Client: The target is single-stranded DNA-binding protein from Ottowia: MASTNMAVLTGYLGTDPEKRYFPDGTPQTTFRMGTTERWKDKNTGEPKSHTEWHNIVTQKGTAEFAATYLKKGDSVQVIGKLRTRKWTDRNGVDRYTTEIRSSDVQSLERKPADKAAPTTPPPQEEAPPEVSPDTRGFADMDDDLPF

The starting minibinder is: DDDEEYDRAFDAAWEAAQAYYQSGDEEALERALRRAGRLNLGEVAYDALWIFGNEAGDPELMRAFERRFERFYRR

Predicted complex (target, then binder):
Amino acid sequence: MASTNMAVLTGYLGTDPEKRYFPDGTPQTTFRMGTTERWKDKNTGEPKSHTEWHNIVTQKGTAEFAATYLKKGDSVQVIGKLRTRKWTDRNGVDRYTTEIRSSDVQSLERKPADKAAPTTPPPQEEAPPEVSPDTRGFADMDDDLPF
Amino acid sequence: DDDEEYDRAFDAAWEAAQAYYQSGDEEALERALRRAGRLNLGEVAYDALWIFGNEAGDPELMRAFERRFERFYRR
């Protein structure tokens, strides 16, 4: 009997990866990524959004990559298998947590040159996962942001 | 095969995390970490503890997991 268990997720890291190195140098890296849907309320026209958060488990080479190159706000694609596990909170409520055991993790950020040296401009991260916030930051800073 | 050992190590750490979370069962946690280390799957056990602690939203639990893991792994 054949089955397929595969998730393909494209989204953004919500926090820096949790990084840990074993004494032999082996990296241990886990992160959460968000995938966001956006739409308009049919009745009011107001923008609406929903973000799903996913627990990403990495292995060996993928863990090394994530530990070295990924940071909060980076755009990322993950391919992996879903696994759901049950736990019970202190109020006796059963909860279910799903993780993605990744087989592939790929940064979708700009070329490494954007991160090759500390000489890069102050980091607005032009390809960030965020919707452009130009409506607020610029207006508040007075017209001509220097530079 | 490799998937099966991975899942067993992850599951064992997950169950130990729950036992510690509910009742402070330190021995279960140490057993799961020791087993994972013998299988060369310590990173898998840490993944399970990290995910559990983050989902439970308990920073003191996270610190307890890390202290136990460091103690065991340094062997």

Consultant: All structures and binding effects here are computed estimates, untested by experiment.

Client: Is it true that Y21W would leave predicted binding unaffected?

Consultant: No, it would drop sharply. The binder's Tyr21, in helix 1, rests against the target's Trp87, Asp89 and Arg90. With tryptophan, no reliable complex emerges, so the larger ring may not fit there.

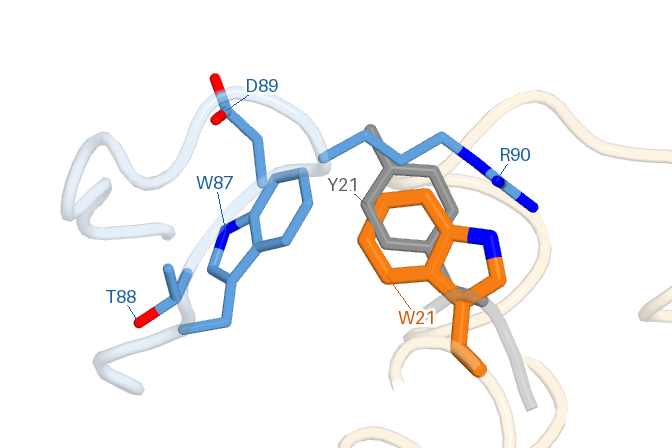
Y21W beside target Trp87, Asp89 and Arg90, with the old side chain gray, the new one orange and target residues blue. Here and below, any dashes link polar atoms that lie close in one sampled model; the text goes by what most predictions agree on, which may be fewer bonds.

Client: Does E43P make this a better binder?

Consultant: Yes, the predictions say it does. Like the glutamate, proline touches the target's Phe22 and Gln28, and the binder's Tyr46 gains a hydrogen bond to target Glu18. Proline may steady this early part of helix 3 and suit the aromatic neighbor better than a charge. E43P is carried forward.

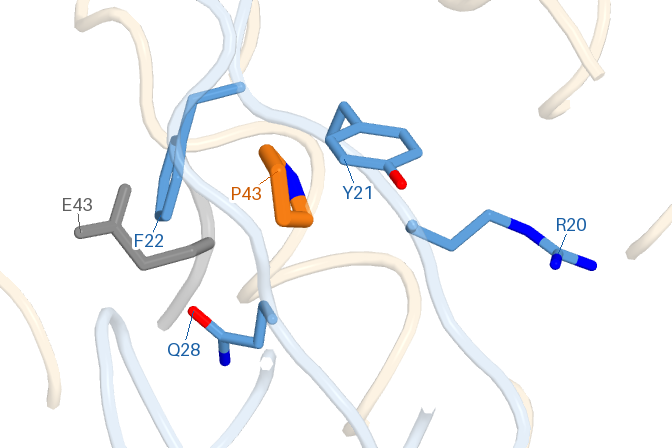
E43P near target Phe22 and Gln28.

Client: Determine whether binding rises after E55H.

Consultant: No, predicted binding falls steeply. The binder's Glu55, in helix 3, forms a salt bridge with target Arg32, hydrogen-bonds to Thr97 and touches Trp87. Histidine lacks the negative charge, which may be why the variant finds no convincing placement.

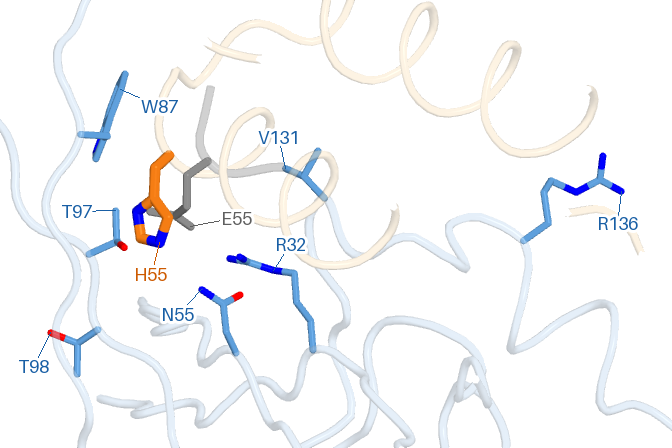
E55H among target Arg32, Trp87 and Thr97.

Client: What is your verdict on D47N: a help, a hindrance or neither?

Consultant: A predicted help. Both side chains reach from helix 3 to hydrogen-bond with target Gln28 and touch Val57, while the binder's Tyr6 now gains a hydrogen bond to target Glu99. A neutral amide is plausibly easier to bury beside valine than a charge. D47N joins the running best.

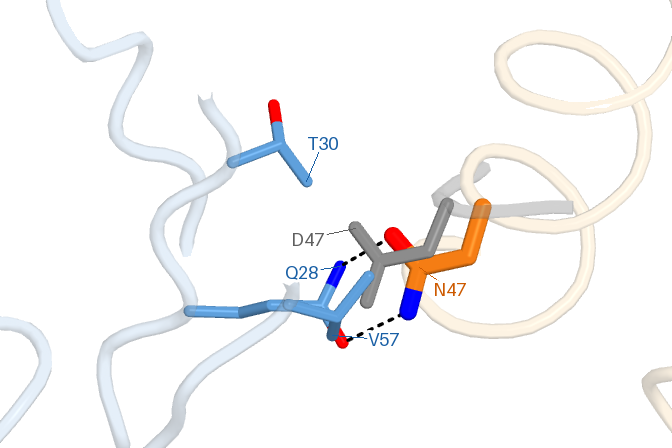
D47N beside target Gln28, Thr30 and Val57.

Client: Tell me what P43D/D58N does to affinity.

Consultant: It lowers predicted affinity greatly, and the binder shifts on the target. Aspartate at 43 still touches target Phe22 but loses proline's backbone hydrogen bond to Gln28. In a binder loop, Asn58 gives up Asp58's salt bridge to target Arg90. Either replacement could be responsible.

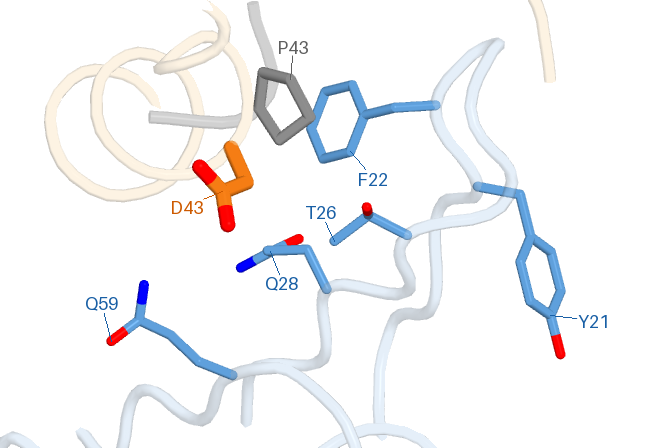
P43D near target Phe22 and Gln28.

Client: Following R74Y, how does the binder compare with the running best?

Consultant: It is predicted to bind worse. Neither side chain at this helix 4 position keeps in touch with the target. The binder's Tyr46 loses its hydrogen bond to target Glu18, but the contacts don't show why.

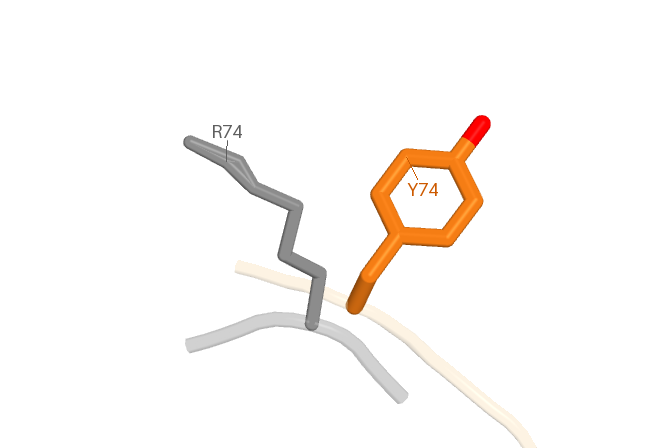
R74Y, with no target residue close enough to draw.

Client: Is it true that F10E/Q18N would leave binding unaffected?

Consultant: No, modeled binding would drop heavily. In helix 1, Phe10 lies against target Arg85 and Glu99. Glutamate forms salt bridges with Arg85 and Arg101 but puts like charge beside Glu99, and the binder's Tyr6 loses its hold on that residue. Asn18 keeps Gln18's contact with target Trp87 and hydrogen-bonds to the Thr88 backbone. Repulsion is a plausible cause, though the two replacements can't be separated.

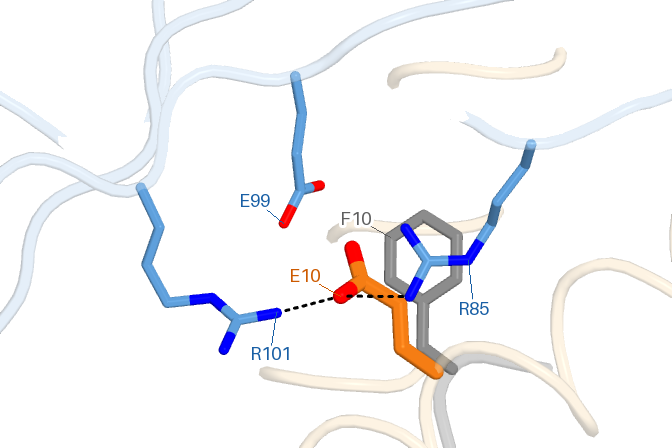
F10E among target Arg85, Glu99 and Arg101.

Client: Does I51V improve the binder?

Consultant: No, it is a worse one in the model. Ile51, in helix 3, touches target Asn55 and Glu99, while valine reaches only Glu99. The binder's Tyr6 also loses Glu99. Being one carbon smaller, valine probably underfills the space.

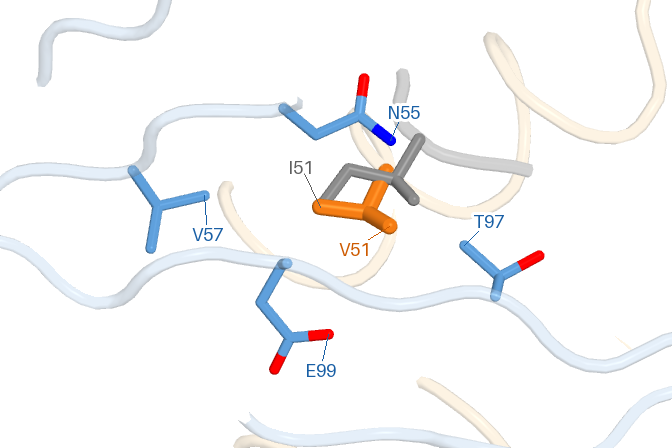
I51V near target Asn55 and Glu99.

Client: Determine whether binding rises after N40G/A56S.

Consultant: Yes, it is predicted to rise. The binder's loop residue Asn40 rests on target Pro23, and Ala56 in helix 3 on target Trp87. Glycine and serine only graze those partners, so the contacts don't explain the gain, and neither can be credited alone. Both are carried forward.

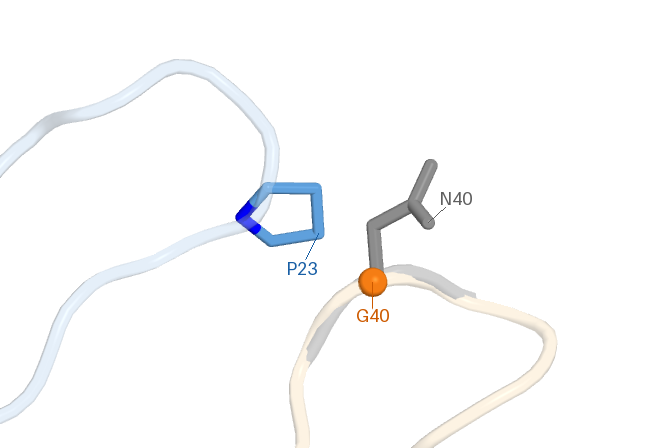
N40G beside target Pro23.

Client: And your verdict on I51V in this new running best?

Consultant: A predicted hindrance. Valine again loses target Asn55, and the binder's Tyr6 again lets go of target Glu99. The repeat supports the idea that this spot needs isoleucine's reach.

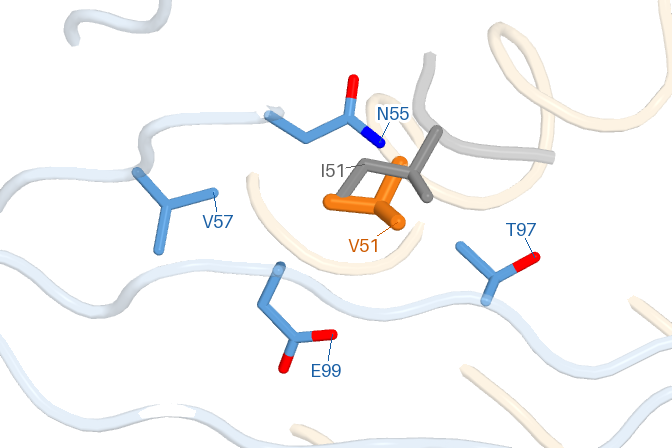
I51V with target Asn55, Val57, Thr97 and Glu99.

Client: Tell me what D11F does to affinity.

Consultant: It lowers the estimate drastically, leaving no trustworthy binding arrangement. Asp11, in helix 1, forms a salt bridge with target Arg85. Phenylalanine removes that pairing and brings a bulky nonpolar ring to a charged patch, which it probably suits poorly.

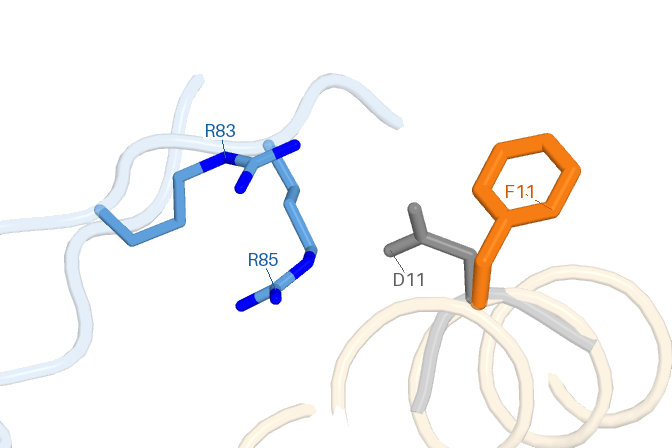
D11F laid onto the earlier design's pose, near target Arg83 and Arg85.

Client: With R74Y applied to the current running best, how does binding compare?

Consultant: It is expected to be worse. Position 74 still has no lasting target contact, and although the binder's Asp7 gains a salt bridge to target Arg101, nothing at the interface accounts for the decline.

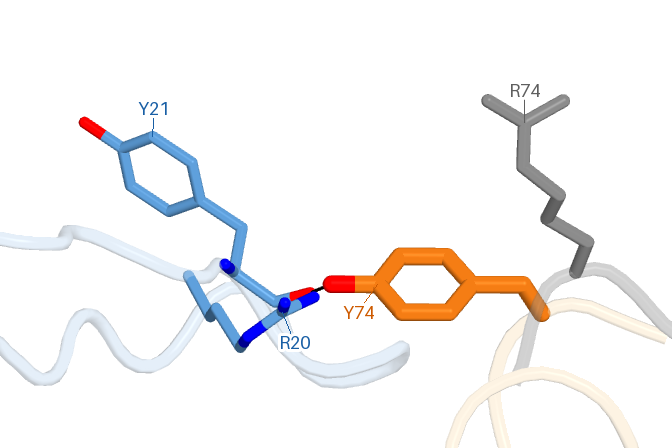
R74Y with target Arg20 and Tyr21.

Client: Is it true that D11Q would leave binding unaffected?

Consultant: No, computed binding would drop a long way. Glutamine hydrogen-bonds to target Arg85 but cannot reproduce the salt bridge. Taken with D11F, this suggests that the position needs negative charge and that polarity alone is insufficient.

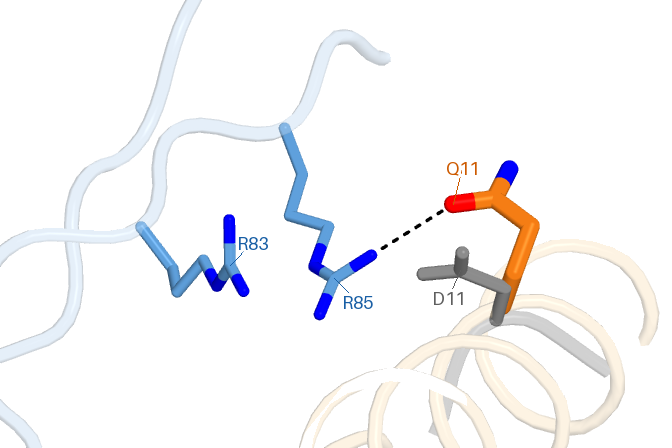
D11Q near target Arg83 and Arg85.

Client: Does P43E make this a better binder?

Consultant: No, a much worse one by prediction. The restored glutamate touches target Phe22 and Gln28 but lacks the backbone hydrogen bond to Gln28. The binder's Val44 also loses target Phe22, and its Tyr46 loses Glu18. This fits the idea that proline holds helix 3 in a favorable position.

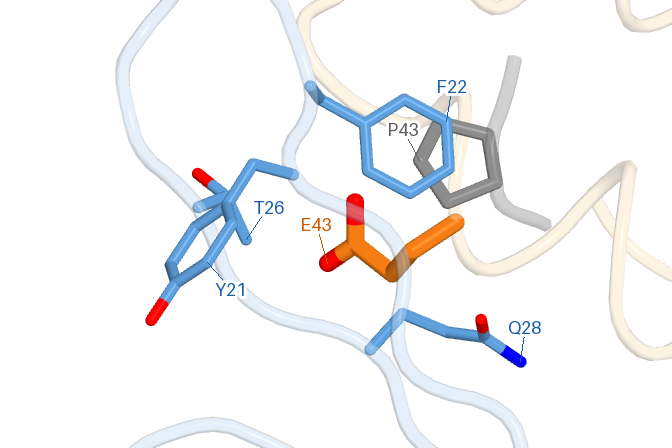
P43E beside target Phe22 and Gln28.

Client: Determine whether binding rises after W50I.

Consultant: No, it falls substantially in the model. Trp50, in helix 3, spreads across target Thr30, Phe31, Arg32 and Asn55. Isoleucine merely brushes Glu18 and Thr30, and the binder moves. A short branched chain apparently cannot cover these strands as the broad ring does.

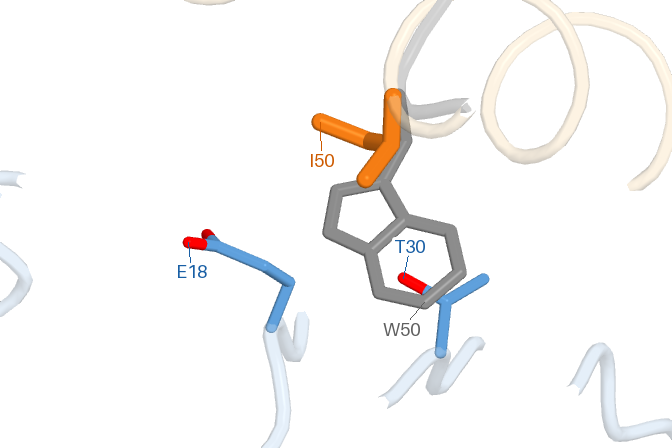
W50I near target Glu18 and Thr30, with the old binder laid onto the new pose.

Client: Is L41R a help, a hindrance or neither?

Consultant: A hindrance, as modeled. Leu41, in helix 3, only skims target Phe22, and arginine makes no consistent contact. So small a change at the interface leaves the cause unclear.

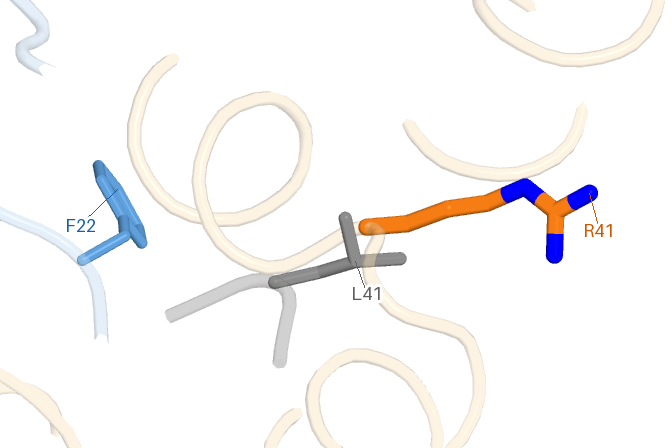
L41R near target Phe22.

Client: Tell me what N47H does to affinity.

Consultant: It lowers predicted affinity. Histidine keeps target Val57, adds Thr30 and trades the hydrogen bond to Gln28 for one to Glu99. Meanwhile the binder's Trp50 loses target Thr30 and Asn55, and its Tyr46 loses Glu18. The ring may crowd its neighbors, so size seems to matter here as well as charge.

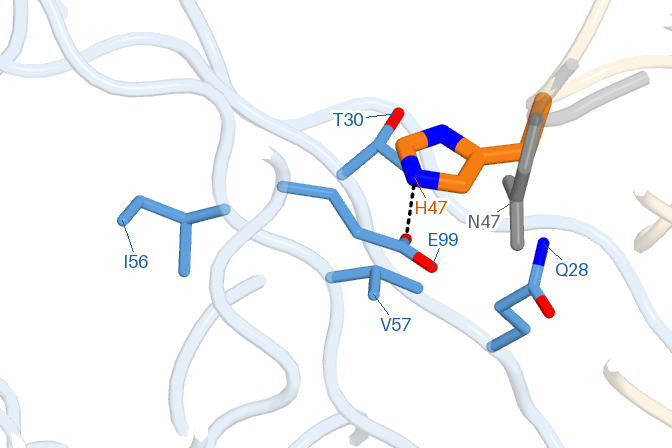
N47H among target Gln28, Thr30, Val57 and Glu99.

Client: Following I51L, how does the binder compare with the running best?

Consultant: It is predicted to bind far worse. Leucine keeps target Asn55 but touches Thr97 in place of Glu99, and the binder's Asn54 loses target Arg32 and Asn55. Leucine is the same size as isoleucine, so the position of the branch probably matters too.

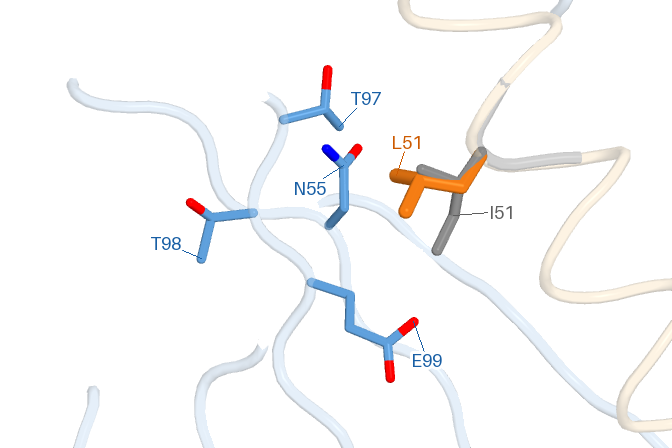
I51L near target Asn55, Thr97 and Glu99, with the old binder laid onto the new pose.

Client: Which design is best overall?

Consultant: The one carrying N40G/E43P/D47N/A56S, which has a confidently modeled interface and is predicted to bind far better than the start. Its sequence is: DDDEEYDRAFDAAWEAAQAYYQSGDEEALERALRRAGRLGLGPVAYNALWIFGNESGDPELMRAFERRFERFYRR

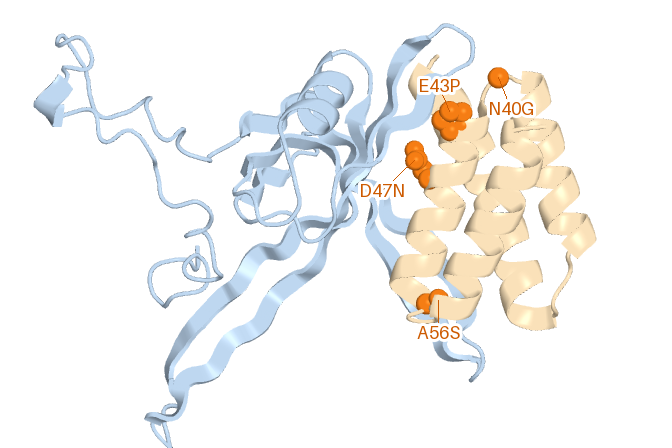
The final complex, with the target pale blue, the binder pale orange and the side chains that differ from the start as orange spheres.

Client: What does this target want from a binder?

Consultant: The predictions favor acidic side chains facing its arginines, most clearly binder Asp11 at Arg85 and Glu55 at Arg32. Binder Asp3, Asp7 and Asp58 also form salt bridges, though none is varied alone. Aromatic rings supply much of the packing: binder Trp50 across Thr30 to Arg32, Tyr21 against Trp87 and Arg90, and, without individual tests, Phe10 and Trp14 on Arg85 and Tyr6 at Glu99.

In helix 3, the models prefer proline at 43 beside target Phe22, a small neutral amide at 47 by Gln28 and Val57, and isoleucine at 51 between Asn55 and Glu99. Gly40 and Ser56 are supported only as a pair.

The predictions argue against removing the charge at binder positions 11 or 55, placing an acid at 43, enlarging 21 or 47, shrinking 50 or reshaping 51. An acid close to target Glu99 is also suspect. Even positions with little or no target contact, such as 41 and 74, cannot be assumed free to change.